A two-helix grip on an arginine-rich strand surface, followed mutant by mutant

The target is a DUF3168 domain-containing protein from Sphingobium, and the sequence shown may be only one domain of it. The binder is a minibinder of 65 residues. Every pose and every outcome below is a structure model's expectation, not a laboratory measurement, and real binding may differ.

Target sequence: MSAEVAVRGALVAALRGDAALMAGLNGLFDGAPGRASAPYGVVGDCMALDWGAKDLDGRELVVTVSLFDAGEAPARLAGLLARVDAVLRGLGLAGGWRVVGARLVRSRVARTGARDGWQALVDYRVRVVGV

Starting design: DEELIEFVREFIEDNDGVLDNPEALLKYARFYARIYARWNGEDDDDDVEEMVKKFLKILKKLLSQ

All mutations are made in the binder. Its first two helices do the work at the interface, and they face target residues that lie in strands. Helix 2 carries most of the contact. Near its beginning, Lys27 and Tyr28 rest on the target's Leu49, and the Tyr28 side chain also hydrogen-bonds to the backbone of the target's Asp50. Phe31 fills a greasy area made by the target's Met47, Ala48, Leu49 and Val62. Tyr32 lies against the target's Glu60 and Val62 and hydrogen-bonds to Glu60, while Ile35 covers Met47 and Val62. Farther along, Arg38 forms a salt bridge with the target's Asp45, and Trp39 spreads over the target's Arg106, Ser107, Arg108, Leu121 and Asp123, with its backbone hydrogen-bonded to Arg108. Helix 1 adds Glu3, paired with the target's Arg106, Phe7, lying on the same arginine, and Asp14, which forms a salt bridge with the target's Arg103 and a backbone hydrogen bond to Arg127. The surface is thus part greasy and part strongly positive.

The first mutant, p.Phe7Trp/p.Phe31Leu/p.Tyr32Gln, is predicted to be harmful compared with the starting design, which remains the best design so far. Phe7 sits on the target's Arg106, Phe31 covers the greasy area around Met47 and Val62, and Tyr32 pairs with Glu60. The model does not settle on a placement for the mutant, so its new contacts cannot be read. One possible reason is that Leu31 lacks the aromatic ring that Phe31 lays on the greasy area, but the three mutations are not separated.

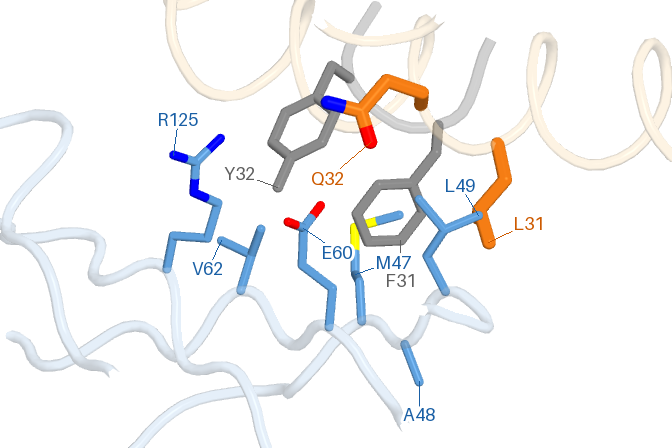
p.Phe31Leu/p.Tyr32Gln beside the target's Met47, Ala48, Leu49, Glu60 and Val62, with the old side chains in gray, the new ones in orange and the target's residues in blue. Each close-up shows one of several predicted models, with close polar atoms joined by dashes; a bond that most other predictions lack is treated as absent in the text.

Next comes p.Glu3Arg/p.Asp14Trp/p.Phe31Tyr, and it too is predicted to be harmful; none of its mutations is kept. In the best design so far, Glu3 and Asp14 are both negative and pair with the target's Arg106 and Arg103. The mutant has no reliable pose. Arg3 would set a positive charge facing the positive Arg106, which probably repels it, though the other two mutations may share the blame.

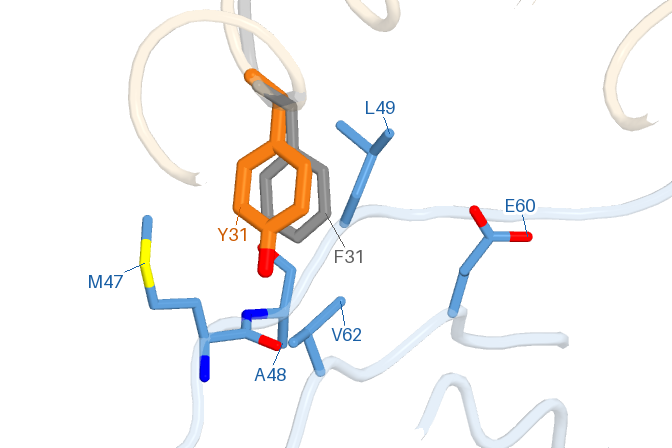
p.Phe31Tyr, laid onto the earlier design's pose, near the target's Met47, Ala48, Leu49, Glu60 and Val62.

For p.Glu3Asp/p.Tyr28Trp/p.Tyr32Ile, the computed effect is again harmful, and the design stays unchanged. Glu3 pairs with the target's Arg106, Tyr28 rests on Leu49 and reaches the backbone of Asp50, and Tyr32 meets Glu60 and Val62. Asp3 keeps the negative charge on a shorter side chain. With no dependable placement to compare, a cautious inference is that the bulkier Trp28 suits its place near Leu49 poorly.

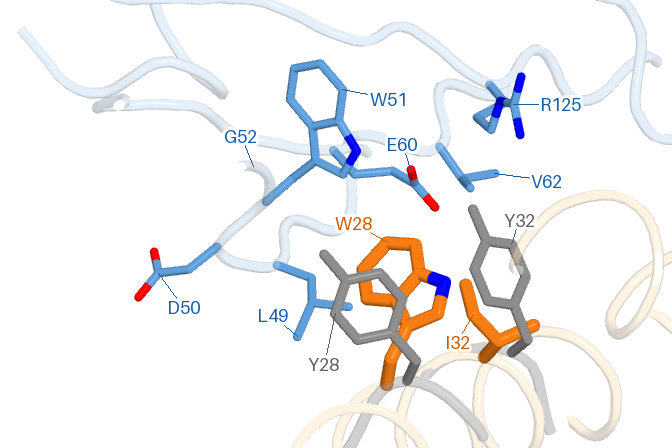
p.Tyr28Trp/p.Tyr32Ile, laid onto the earlier design's pose, near the target's Leu49, Asp50, Trp51, Glu60 and Val62.

The mutant p.Trp39Lys changes a single residue, and it is predicted to be harmful, so Trp39 stays. That residue, on helix 2, covers the target from Arg106 to Arg108 and also touches Leu121 and Asp123. The model finds no trustworthy pose with lysine there. Because nothing else changes, the loss belongs to this position. Lysine gives up the broad aromatic surface and brings a positive charge close to two arginines, which likely explains the result.

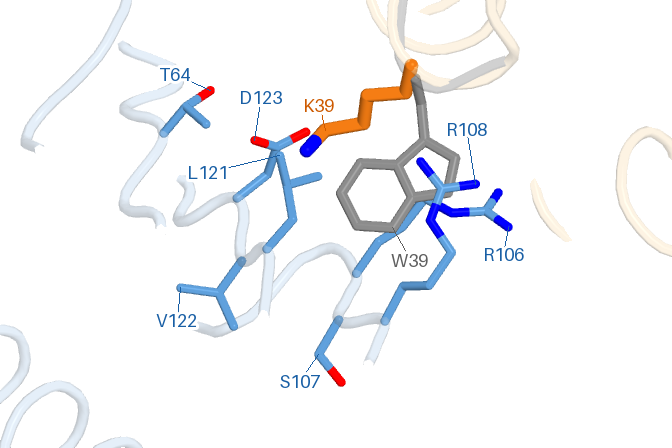
p.Trp39Lys, laid onto the earlier design's pose, near the target's Arg106, Ser107, Arg108, Leu121 and Asp123.

With p.Lys27Leu/p.Tyr28Trp/p.Arg38Met, the prediction is harmful, and the starting design is still the best design so far. Lys27 and Tyr28 both lie on the target's Leu49, while Arg38 forms a salt bridge with the target's Asp45. The mutant's contacts are unresolved. Met38 carries no charge to answer Asp45, a plausible cost, but the mutations at 27 and 28 cannot be cleared.

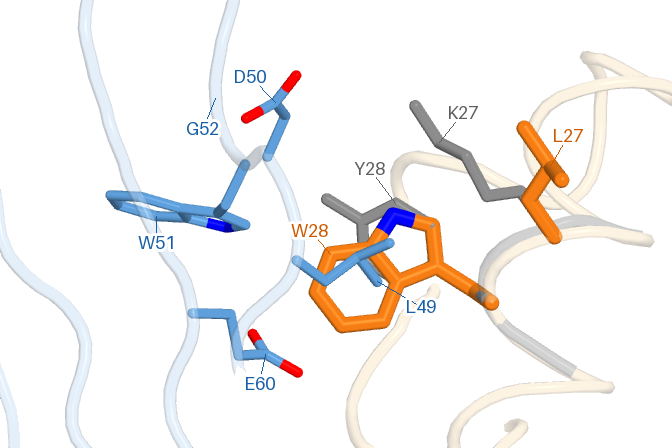
p.Lys27Leu/p.Tyr28Trp, laid onto the earlier design's pose, near the target's Leu49, Asp50, Trp51 and Glu60.

The mutant p.Ile35Val/p.Trp39Phe/p.Asn40Asp is predicted to be strongly helpful, and all three mutations are carried forward. Val35 keeps the contact with the target's Met47 and Val62, and Phe39 keeps everything Trp39 touched, including the backbone hydrogen bond to Arg108. The clear difference is at position 40: Asn40 had no steady contact, whereas Asp40 forms salt bridges with the target's Arg106 and Arg108. The backbone of Tyr36 also gains a hydrogen bond to Arg106. A negative charge placed between two arginines probably contributes, although the three mutations arrive together.

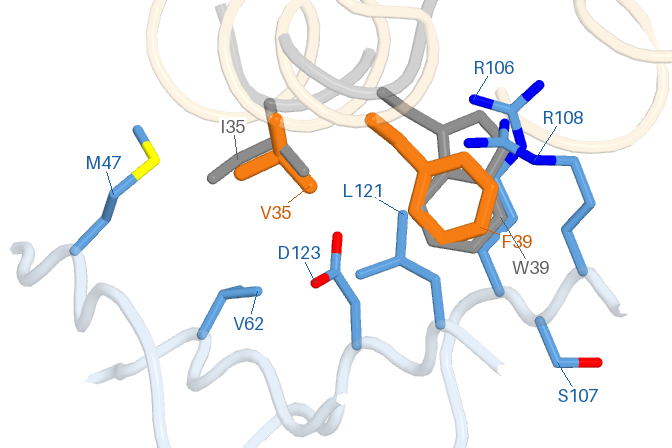
p.Ile35Val/p.Trp39Phe near the target's Met47, Val62, Arg106, Arg108 and Leu121.

Against this new best design so far, p.Lys27Ile/p.Val35Met/p.Phe39Trp is predicted to be strongly harmful and is dropped. Lys27 lies on the target's Leu49, Val35 on Met47 and Val62, and Phe39 on the stretch from Arg106 to Arg108 and on Leu121 and Asp123. No settled pose shows what replaces those contacts. The larger side chains at 35 and 39 may crowd the surface, but this is a tentative reading, since the starting design held Trp39 in the same place.

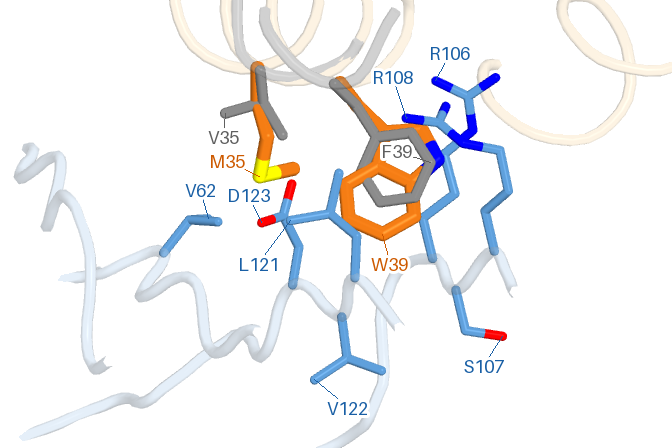
p.Val35Met/p.Phe39Trp, laid onto the earlier design's pose, near the target's Val62, Arg106, Arg108, Leu121 and Val122.

The mutant p.Phe7Ser/p.Asp14Ser/p.Tyr36Phe is also predicted to be strongly harmful, and none of it is kept. Here there is a pose to examine. Phe7, which now lies on the target's Val105, becomes a serine that hardly reaches it. Asp14 loses its salt bridges with Arg103 and Arg125, and Ser14 has only a hydrogen bond to Arg127. Phe36 touches Val105 and Arg106 but lacks the backbone hydrogen bond to Arg106. Glu10 picks up salt bridges with Arg103 and Arg125, while Asp40 lets go of Arg108. The missing negative charge at 14 is a likely cost, though not an isolated one.

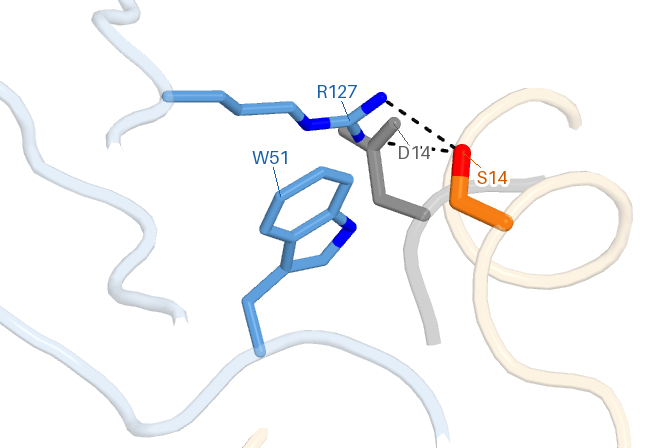
p.Asp14Ser, with the old binder laid onto the new pose, near the target's Trp51 and Arg127.

For p.Phe31Tyr/p.Tyr32Arg/p.Tyr36Gln, the model expects a strongly harmful effect, and the best design so far stands. Phe31 is on the greasy area of Met47, Ala48, Leu49 and Val62, Tyr32 is paired with the target's Glu60, and Tyr36 lies on Arg106. The mutant's own placement is too uncertain to interpret. Gln36 would take away an aromatic ring from Arg106, one possible cause among three mutations.

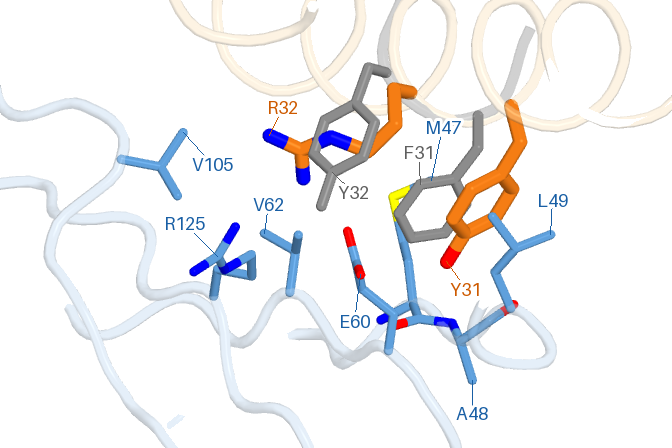
p.Phe31Tyr/p.Tyr32Arg, laid onto the earlier design's pose, near the target's Met47, Leu49, Glu60, Val62 and Arg125.

A single mutation on helix 1, p.Glu10Asn, is predicted to be helpful, and Asn10 joins the design. Neither Glu10 nor Asn10 holds a steady contact with the target. The changes lie elsewhere: Tyr32 now also touches the target's Val62 and Phe39 reaches Val122, while the backbone of Phe39 gives up its hydrogen bond to Arg108. These shifts are small and mixed, and they do not really explain the gain.

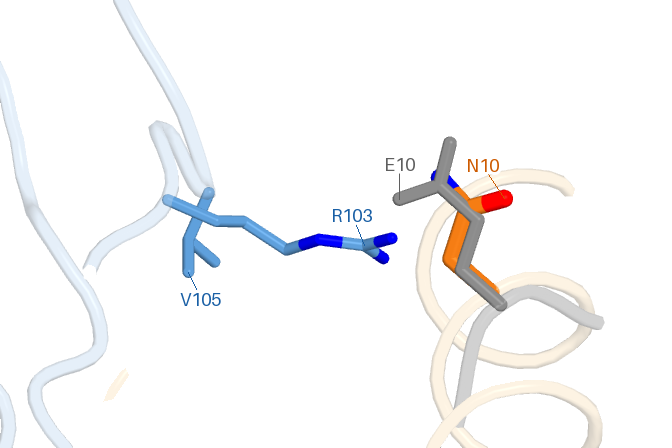
p.Glu10Asn near the target's Arg103 and Val105.

Tested alone, p.Tyr36Phe is predicted to be harmful, so Tyr36 remains. Its side chain hydrogen-bonds to the target's Arg106, and its backbone does so as well. Phe36 keeps the backbone bond and the packing on Arg106, and even adds contact with Val105, but it has no hydroxyl for the side-chain bond. Asp40 also loses its salt bridge with Arg108, and Phe39 its touch on Val122. The lost hydroxyl is the simplest inferred cause.

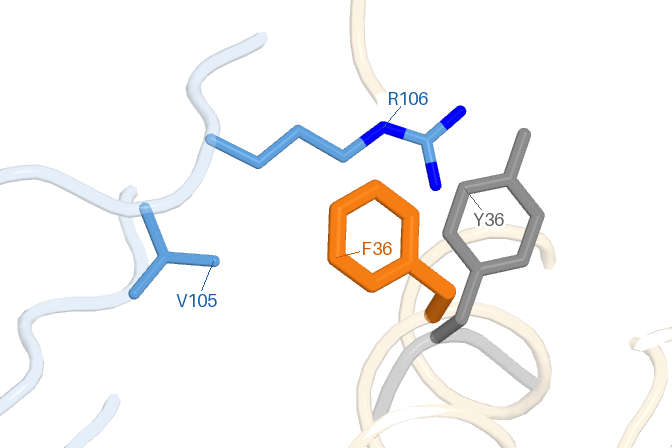
p.Tyr36Phe near the target's Val105 and Arg106.

The mutant p.Val35Ile/p.Tyr36Trp/p.Arg38Tyr is predicted to be strongly harmful, and the design is left as it was. Ile35 touches the same Met47 and Val62 as Val35. Trp36 keeps the backbone bond to the target's Arg106 but loses the side-chain one. Tyr38 still lies on Met47 but cannot form the salt bridge Arg38 makes with Asp45. The uncharged side chain at 38 probably matters, although Trp36 may matter as much.

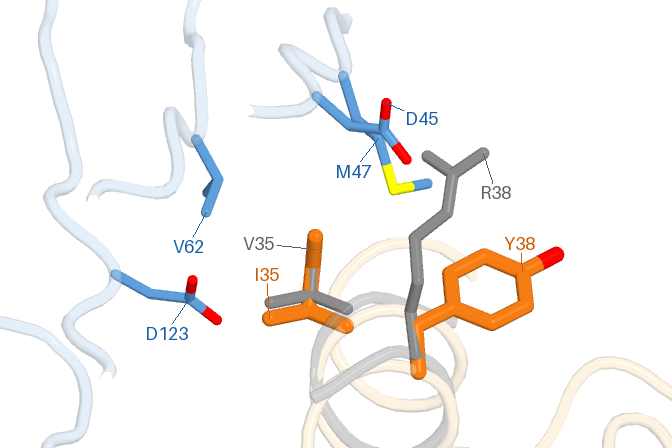
p.Val35Ile/p.Arg38Tyr near the target's Asp45, Met47, Val62 and Asp123.

With p.Phe39Tyr, one hydroxyl is added, and the mutant is predicted to be strongly harmful; Phe39 stays. Phe39 covers the target's Arg106, Ser107, Arg108, Leu121, Val122 and Asp123. Tyr39 holds only the two arginines, though its backbone regains a hydrogen bond to Arg108. Tyr36 loses its side-chain bond to Arg106, and Asp40 its salt bridge with Arg108. As the only change, the polar hydroxyl seems a poor match for a spot that includes Leu121 and Val122.

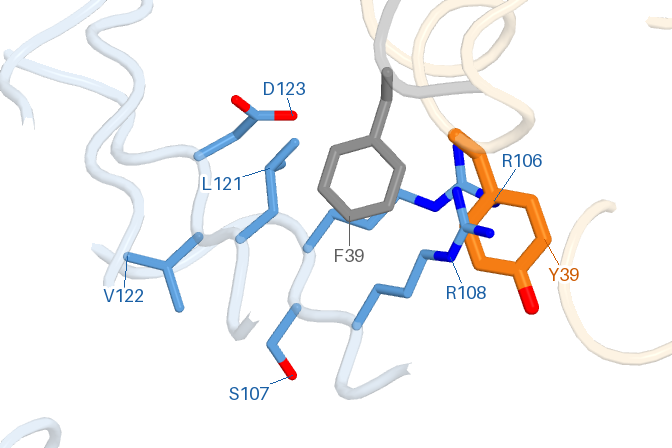
p.Phe39Tyr near the target's Arg106, Arg108, Leu121, Val122 and Asp123.

The mutant p.Tyr28His/p.Tyr32Met/p.Glu42Ile is predicted to be helpful, and all three mutations are taken up. His28 keeps the target's Leu49 but leaves Trp51. Met32 keeps Val62 but gives up the hydrogen bond and packing that Tyr32 had with Glu60. Position 42, in the loop after helix 2, has no steady contact before or after. The listed contacts shrink, so they do not account for the gain, and the mutations cannot be ranked against one another.

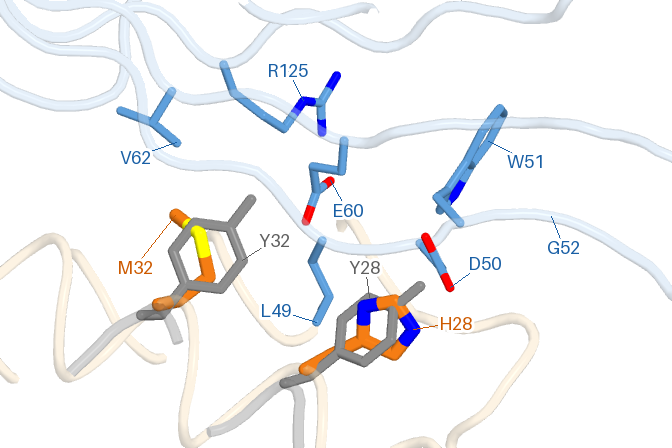
p.Tyr28His/p.Tyr32Met near the target's Leu49, Trp51, Glu60 and Val62.

Back on helix 1, p.Asp14Gln is predicted to be strongly harmful, and Asp14 is retained. Asp14 forms salt bridges with the target's Arg103 and Arg125, and its backbone hydrogen-bonds to Arg127. Gln14 stays close to all three, with a side-chain hydrogen bond to Arg125 and the backbone bond intact, but it has no charge. Since this is the only mutation, the loss of negative charge is the likeliest reason.

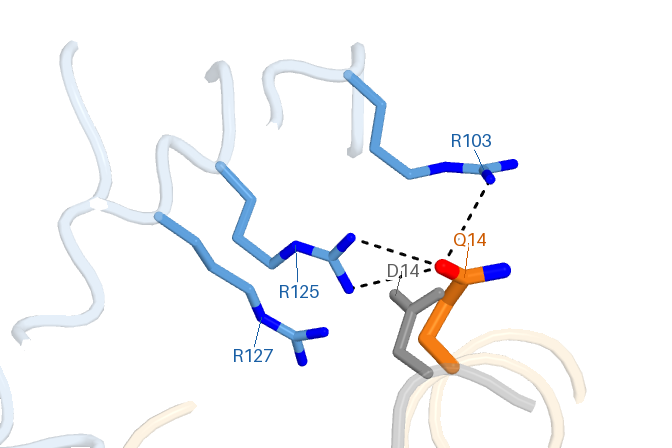
p.Asp14Gln near the target's Arg103, Arg125 and Arg127.

For p.Phe7Thr/p.Lys27Phe/p.Arg38His, the prediction is strongly harmful, and nothing is carried over. Phe7 lies on the target's Val105 and Lys27 on Leu49. Arg38 is by now a busy residue: its side chain bonds to the backbone of Asp45 and to Thr64, lies on Met47, and forms a salt bridge with Asp123. The mutant yields no firm pose. Histidine is mostly uncharged at neutral pH, so a weaker answer to Asp123 is one reasonable guess.

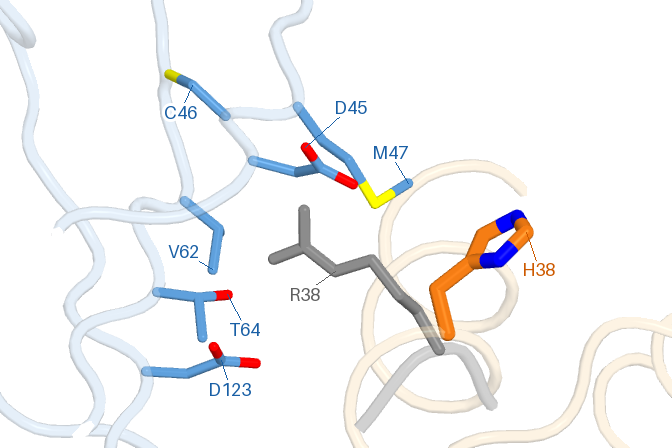
p.Arg38His, laid onto the earlier design's pose, near the target's Asp45, Met47, Thr64 and Asp123.

The mutant p.Asp40Leu is predicted to be strongly harmful, and Asp40 is kept. Asp40 forms salt bridges with the target's Arg106 and Arg108, whereas Leu40 makes no steady contact at all. Nearby, Tyr36 loses both of its hydrogen bonds to Arg106, and Met32 its contact with Val62. With only this position changed, the missing negative charge beside the two arginines is the probable cause.

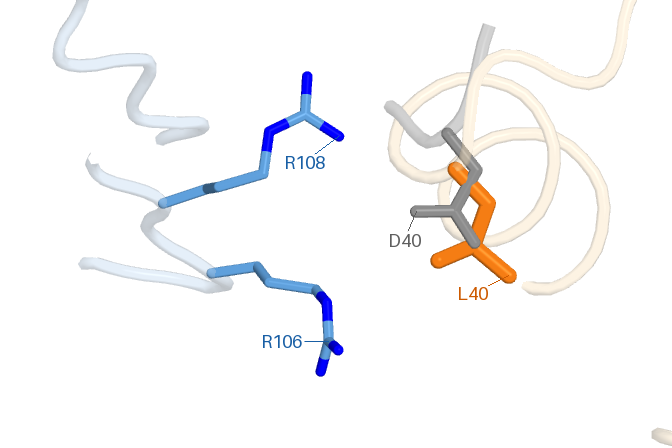
p.Asp40Leu near the target's Arg106 and Arg108.

The overall best is therefore the design that took up p.Tyr28His/p.Tyr32Met/p.Glu42Ile, on top of p.Ile35Val/p.Trp39Phe/p.Asn40Asp and p.Glu10Asn. It is predicted to be far better than the starting design, with a confidently modelled interface.

Final design: DEELIEFVRNFIEDNDGVLDNPEALLKHARFMARVYARFDGIDDDDDVEEMVKKFLKILKKLLSQ

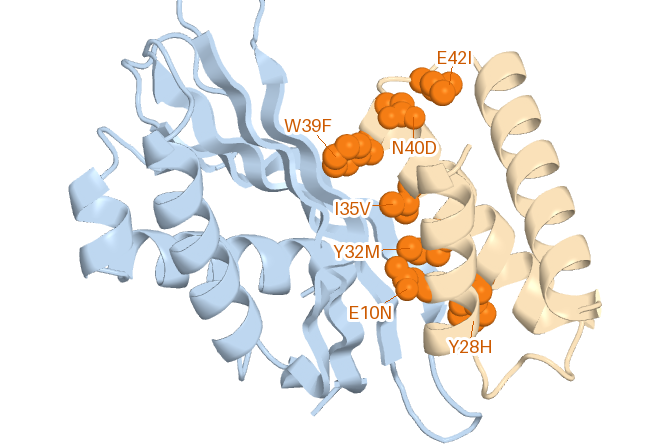
The whole final complex, with the target in pale blue, the binder in pale orange, and the side chains that differ from the start as orange spheres.

What the predictions favor on this target is a binder that answers its arginines with negative charge and its greasy area with well-fitted hydrophobic side chains. The clearest lessons come from mutations tested alone. Position 14 wants aspartate, because even glutamine, which stays close to the same arginines, is predicted to cost a great deal. Position 40 wants aspartate rather than leucine, to pair with Arg106 and Arg108. Position 39 wants phenylalanine: lysine and tyrosine each fail alone, and a return to tryptophan fares badly in company. Position 36 wants tyrosine, whose ring and hydroxyl both serve Arg106.

Other lessons are less certain, because the mutations came in groups. Phe31 on the greasy area, Arg38 near Asp45 and Asp123, Phe7 near Val105, Lys27 on Leu49 and Glu3 opposite Arg106 are best left alone, as every group that changed them is predicted to be harmful. Valine at 35, histidine at 28 and methionine at 32 belong to helpful groups, but their separate shares are unknown. Asparagine at 10 helps by itself for reasons the contacts do not show. The things to avoid are positive charge facing the arginines, loss of the negative charges at 14 and 40, and a polar group added to the aromatic ring at 39.